User: What surface does this nanobody cover on its target, an acyl carrier protein from Planctomycetota?

Target: MMADEIRQAVRTHLLEDVLAGEDPSNLTDDMPLRTSGIIDSMGVIRLTGFLEQRFGIRVEAHETGVENTDTVDAIVSFVESKAD

Starting nanobody: EVQLVESGGGLVQPGGSLRLSCAASGFTFSSSYMAWFRQAPGKEREFVAESNPYGGTNYGASVVGRFTMSRDDSKNTVYLQMNSLRAEDTAVYYCAAVVLTSPGRWFDYWGQGTLVTVSS

A model of the two together, with the target as the first chain:
């Protein structure tokens, strides 16, 4: 699975969900999402459902921590580690 | 129509226990993410617990080790067992569901809440 495809899909999800109405240039891939409060716990649950459906991966509850979800870069790396 | 109906709230002493229930209807329960949140007066809504469709659970740092969430797919019901209750656990507790409503779109639904008061 191509990292560019994952990144585009993740960015689109965020800009349609928690960042609705924001200019796409305001979302940088190294910007903190969880530690800044942009994504709350319900947003993480919605993100998880999106990732599982979009990429056919399974996300365990213990894997949804800040280390895997705090930036677009981290989310992309996490999805890559779960996909073939 | 999606419905989430919480029950089991009440007044309890510090150190006590309560079990909350949330009966769900109007959506495919077995494929949905179920959660408990709480909101104390004057505070932001706080994540308490999550149960994913695959048998995993996750807990907020303030309740881990004291609260246990479970789900019964045959009854479309989730439970929150709350042990070792403290005054700071006083809040309205909300059941929530994250449901796939269209391709790529997950939507959250909320119950009306049940009040838990921990007071001596």

Expert: It covers the target's helix from Ser41 to Gln53 and the following stretch around Arg58 and Ala61. Numbering is sequential along each chain, not by an antibody scheme. All structures and outcomes here are computed, not measured.

User: The binder's Thr57 in CDR2 grazes target Ala61, and its Arg105 in CDR3 grazes target Glu16. How does predicted affinity change with Thr57→Ile/Arg105→Pro?

Expert: It falls, and no reliable pose emerges. Such light contacts explain little, and neither swap can be singled out.

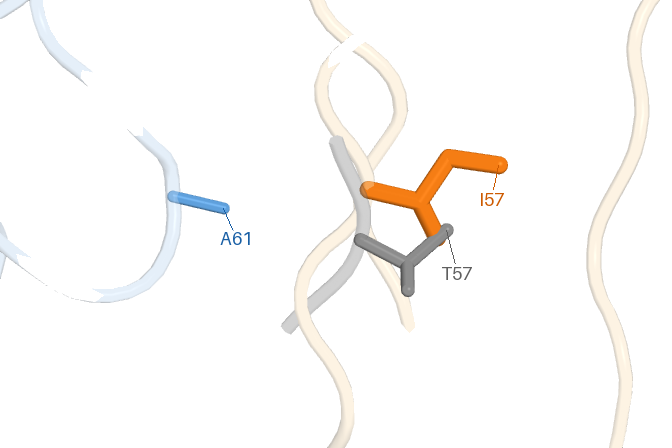
Thr57→Ile beside target Ala61, with the old side chain gray, the new one orange and target residues blue. In every panel, a dashed line is a polar contact in that particular model; the text goes by what most predictions agree on, which may be fewer bonds.

User: Asn58 in the binder's CDR2 rests on target Ala61. After Asn58→Met, is binding more or less avid?

Expert: Apparently neither; predicted binding looks about the same. Methionine still rests on Ala61, although binder Tyr33 leaves target Thr48 and binder Trp106 loses its hydrogen bond to the target's Gly49 backbone. The starting sequence remains the working design.

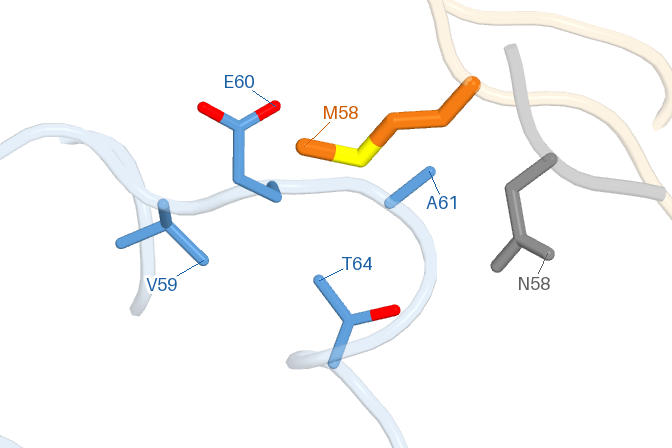
Asn58→Met with target Val59, Glu60, Ala61 and Thr64.

User: Tyr33 in CDR1 lies against target Ile45, Thr48 and Gly49 and hydrogen-bonds to Glu52. Is the Tyr33→Arg variant a weaker or stronger partner?

Expert: Much weaker, the predictions suggest, with no dependable pose. Arginine could in principle pair with Glu52, but probably cannot replace a flat ring against the helix.

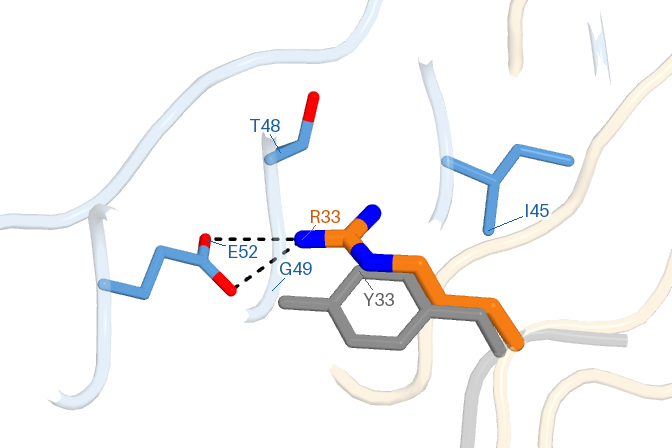
Tyr33→Arg with target Ile45, Thr48, Gly49 and Glu52.

User: Back at binder Thr57, on the edge of target Ala61, what does Thr57→Pro do alone?

Expert: Predicted affinity falls, and the placement becomes uncertain. Isoleucine also featured in a poorer design, so threonine may support the local structure, though its contact cannot establish that.

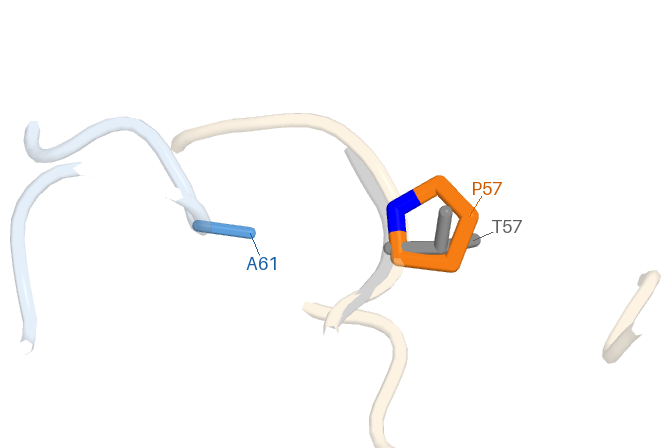
Thr57→Pro laid onto the earlier pose, near target Ala61.

User: In CDR3, Gly104 hydrogen-bonds through its backbone to target Gln53, while Asp108 touches target Met42 and forms a salt bridge with Arg46. Is binding more or less avid after Gly104→Leu/Asp108→Phe?

Expert: Far less avid in the model, which finds no convincing pose. Losing glycine's flexibility or aspartate's charge could each be responsible.

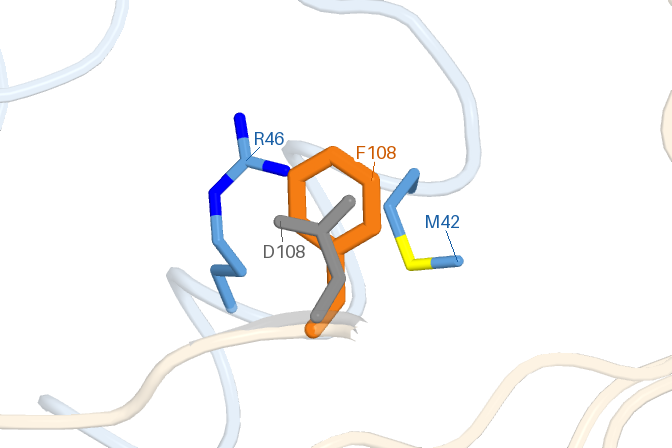
Asp108→Phe laid onto the earlier pose, with target Met42 and Arg46.

User: Tyr54 in CDR2 leans on target Glu52 and Arg58. Does Tyr54→Arg make a weaker or stronger partner?

Expert: Stronger, it appears from the predictions. Arginine forms a salt bridge with Glu52, hydrogen-bonds to the target's Val59 backbone and still lies against Arg58. The new polar contacts seem to outweigh having like charges close together. This becomes the working design.

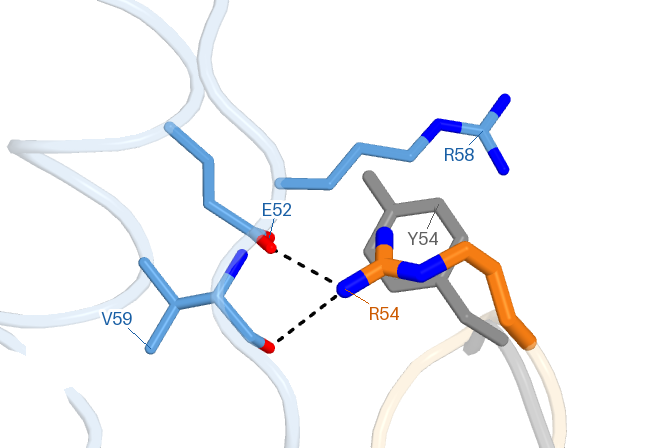
Tyr54→Arg with target Glu52, Arg58 and Val59.

User: Binder Gly56 brushes target Ala61, and Val98 in CDR3 nestles among target Met42, Ile45 and Arg46. What follows from Gly56→Leu/Val98→Trp?

Expert: Predicted affinity falls steeply, and no pose is trustworthy. Tryptophan may overfill the space valine occupies, but the leucine could also be at fault.

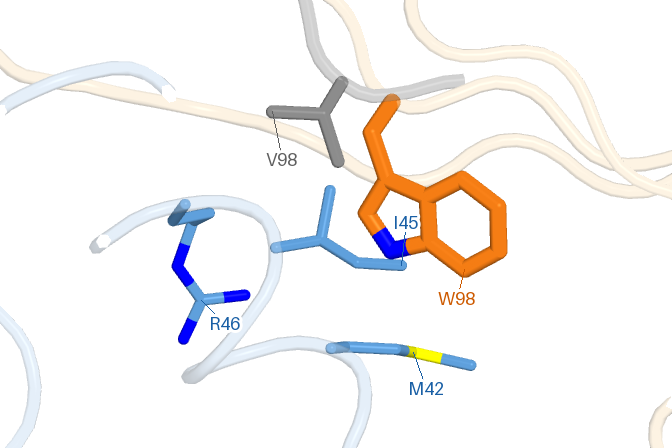
Val98→Trp with target Met42, Ile45 and Arg46.

User: Val99 in CDR3 has no consistent contact with the target. After Val99→Ile, is binding more or less avid?

Expert: More avid, according to the model. Isoleucine makes no lasting contact either, so the interface doesn't explain the gain; it might steady the loop. The swap joins Arg54 in the working design.

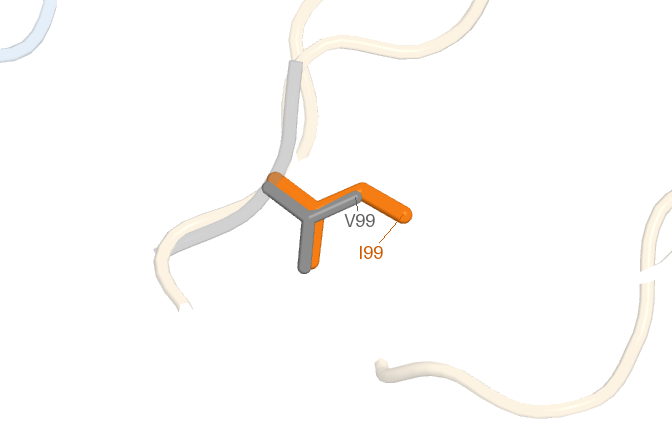
Val99→Ile, with no target residue close enough to draw.

User: Binder Arg54 engages target Glu52, Arg58 and Val59. Is the Arg54→Val variant weaker or stronger?

Expert: It is predicted to be much weaker, without a settled pose. Valine presumably lacks both the reach and the charge those contacts need.

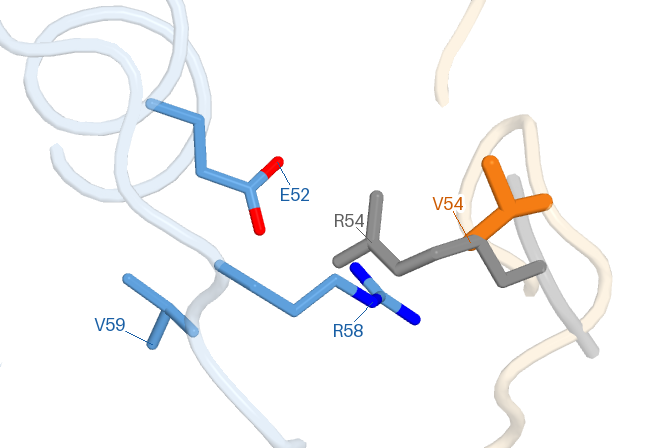
Arg54→Val with target Glu52, Arg58 and Val59.

User: Binder Asn58 sits on target Ala61, and binder Asp108 meets target Met42 and Arg46. Describe the effect of Asn58→Ile/Asp108→Thr.

Expert: Predicted affinity drops sharply, with no reliable docking. Methionine was tolerated at 58, which casts suspicion on the lost charge at 108, but branched isoleucine may behave differently.

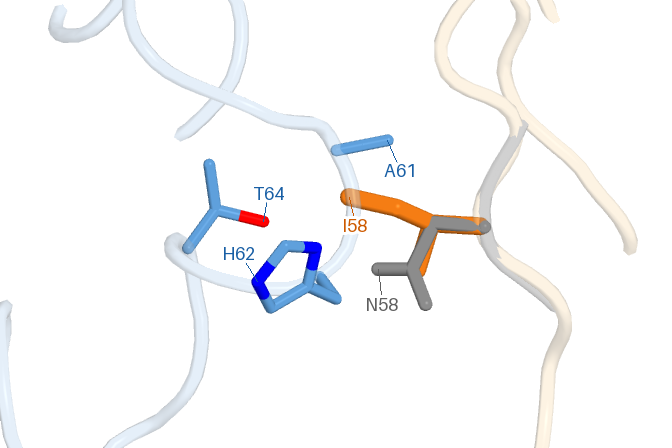
Asn58→Ile laid onto the earlier pose, with target Ala61, His62 and Thr64.

User: And Asp108→Pro alone, replacing that same partner of target Met42 and Arg46: more or less avid?

Expert: Far less avid, the model suggests, and the pose is unresolved. Every design replacing this aspartate fares badly, consistent with an important salt bridge, though proline may also distort the loop.

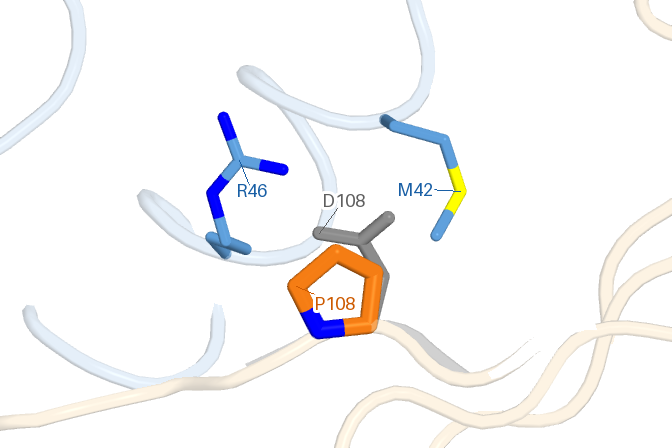
Asp108→Pro laid onto the earlier pose, with target Met42 and Arg46.

User: Binder Tyr33 covers the target helix and bonds to Glu52, and the backbone of binder Gly104 bonds to target Gln53. Is Tyr33→Phe/Gly104→Glu a weaker or stronger partner?

Expert: Much weaker, by prediction. Phenylalanine keeps Ile45 and Thr48 but loses Gly49 and, lacking a hydroxyl, the bond to Glu52. Glutamate gives up the Gln53 bond, touches target Phe50 and forms a salt bridge with the target's own Arg54. That new pairing apparently cannot compensate, and either swap may carry the cost.

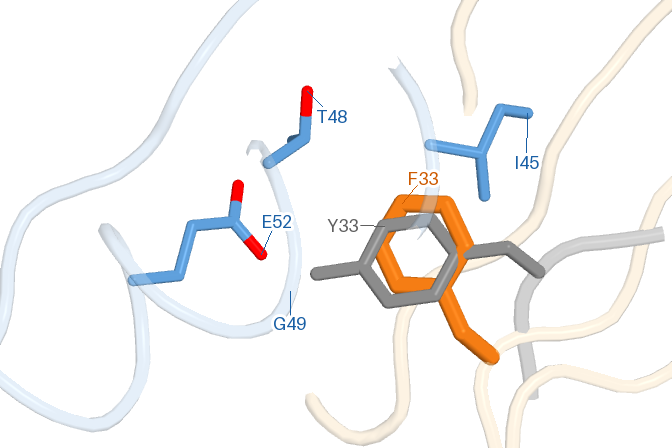
Tyr33→Phe with target Ile45, Thr48, Gly49 and Glu52.

User: What does Arg54→Ala do, at the binder residue that reaches target Glu52, Arg58 and Val59?

Expert: Predicted affinity falls a long way. Alanine only skims Arg58, the salt bridge and Val59 bond vanish, and binder Trp106 loses its bond to target Gly49. As with valine, a short, uncharged side chain seems inadequate here.

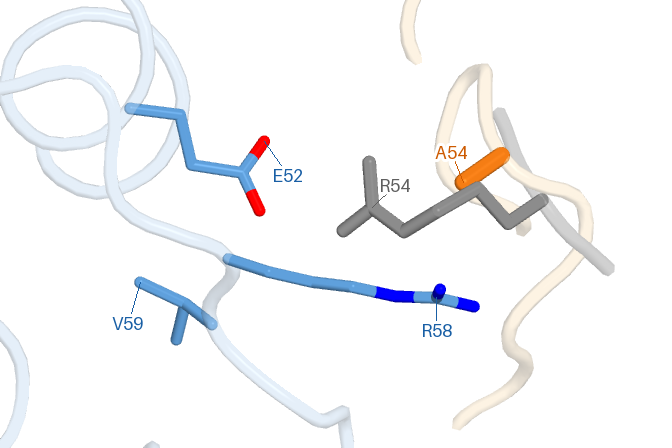
Arg54→Ala with target Glu52, Arg58 and Val59.

User: Gly56 in CDR2 just reaches target Ala61, and Pro103 in CDR3 just reaches target Gln53. After Gly56→Ser/Pro103→Ser, is binding more or less avid?

Expert: Far more avid, the predictions indicate. Ser56 lies against target Glu60 and hydrogen-bonds to it and to the Ala61 backbone, while Ser103 has no steady contact. Binder Asn52 gains a bond to the target's Val59 backbone, binder Glu50 reaches Ala61, and Tyr33 shifts its packing from Thr48 to Glu52. A small hydroxyl plausibly knits CDR2 to this polar stretch, though Ser103 may contribute through loop shape. Both enter the working design.

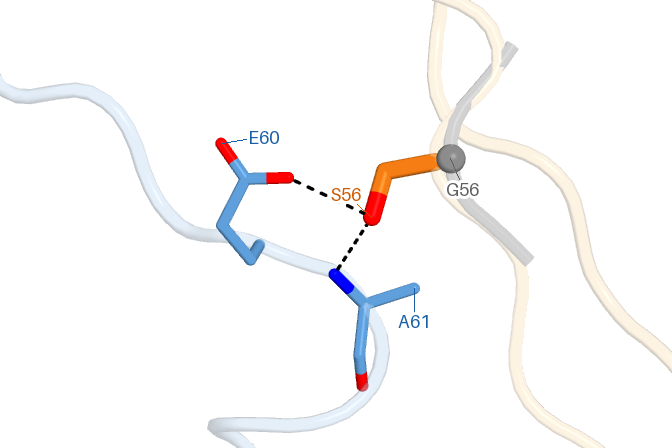
Gly56→Ser with target Glu60 and Ala61.

User: Binder Tyr33 now touches target Ile45, Gly49 and Glu52, keeping its hydrogen bond, and binder Arg105 rests on target Glu16 and bonds to its backbone. Is Tyr33→Asn/Arg105→Lys weaker or stronger?

Expert: Much weaker in the model, with no credible pose. Asparagine probably covers too little of the helix, and lysine may not reproduce arginine's bond; their effects cannot be separated.

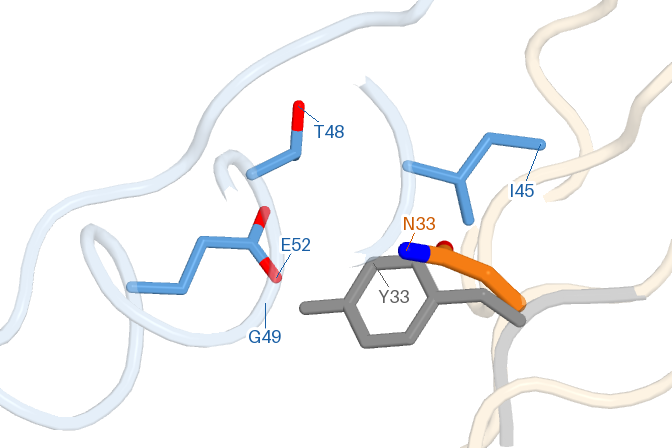
Tyr33→Asn with target Ile45, Thr48, Gly49 and Glu52.

User: Binder Arg54 holds target Glu52, Arg58 and Val59, and binder Asn58 now touches target His62 as well as Ala61. What results from Arg54→Tyr/Asn58→Ser?

Expert: Predicted affinity falls heavily. Tyrosine packs against Glu52 and Arg58 and hydrogen-bonds to Glu52, but has no salt bridge or Val59 bond. Serine keeps only Ala61. Binder Asn52 lets go of Val59, binder Glu50 leaves Ala61, and Tyr33 packs on Thr48 again in place of Glu52. The CDR2 network seems to loosen, possibly through both swaps.

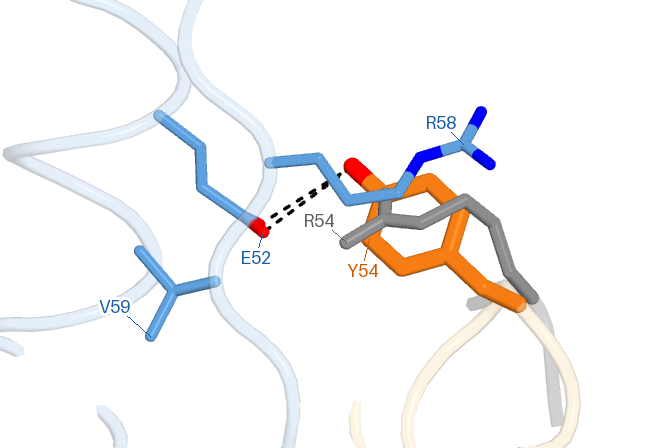
Arg54→Tyr, from the paired swap, with target Glu52, Arg58 and Val59.

User: With binder Asn58 kept, does Arg54→Tyr at that same site make binding more or less avid?

Expert: Far less avid, the model indicates. Tyrosine makes the same contacts as in the paired swap, and binder Glu50 again leaves target Ala61. Replacing arginine is therefore enough for a large loss, likely because a neutral hydrogen bond cannot match its salt bridge and backbone bond.

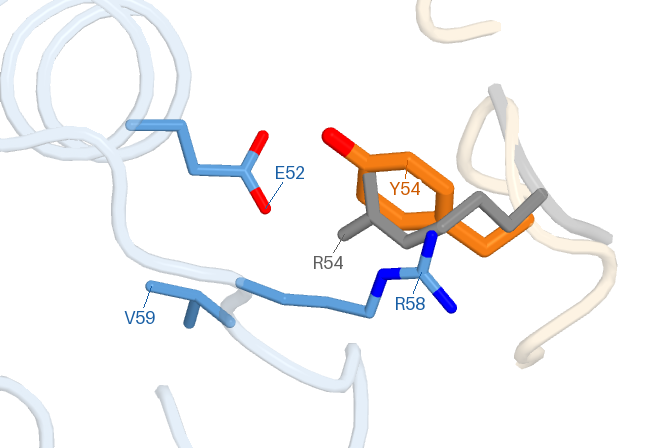
Arg54→Tyr alone, with target Glu52, Arg58 and Val59.

User: Which design comes out best overall?

Expert: The one carrying Tyr54→Arg/Gly56→Ser/Val99→Ile/Pro103→Ser. It is predicted to bind far better than the start, with a confidently modelled interface.

Its sequence: EVQLVESGGGLVQPGGSLRLSCAASGFTFSSSYMAWFRQAPGKEREFVAESNPRGSTNYGASVVGRFTMSRDDSKNTVYLQMNSLRAEDTAVYYCAAVILTSSGRWFDYWGQGTLVTVSS

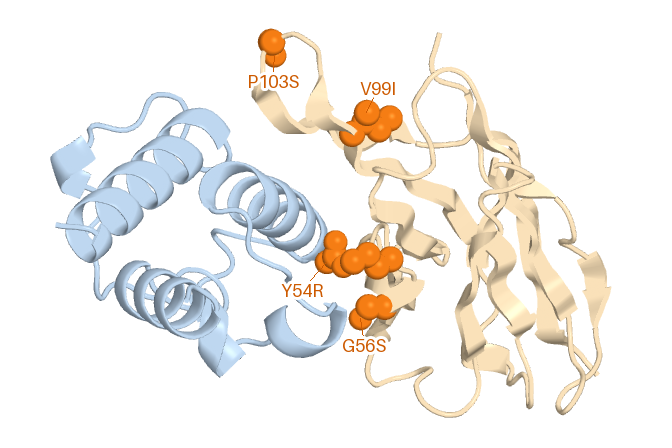
The final complex, with the target pale blue, the binder pale orange and the changed side chains as orange spheres.

User: What does this target want from a binder?

Expert: The predictions favor hydrophobic cover on the helix, with well-placed charges around it. Binder Phe37, Val98 and Trp110 cover target Met42, while Tyr33 and Trp106 lie over Gly49, though of these only Tyr33 was varied alone. Position 33 appears to need a ring, perhaps with a hydroxyl for target Glu52.

The clearest preference is arginine at binder 54, long and positive enough to reach target Glu52 and the Val59 backbone. Aspartate at 108 is favored opposite target Arg46. Serine at 56 suits target Glu60 and Ala61, although its gain is shared with Ser103, and isoleucine at 99 helps without a direct contact.

The predictions argue against short or neutral residues at 54, arginine at 33, and proline at 57 or 108. Less certainly, since the swaps came in pairs, they also discourage bulk at 56, 98 and 104.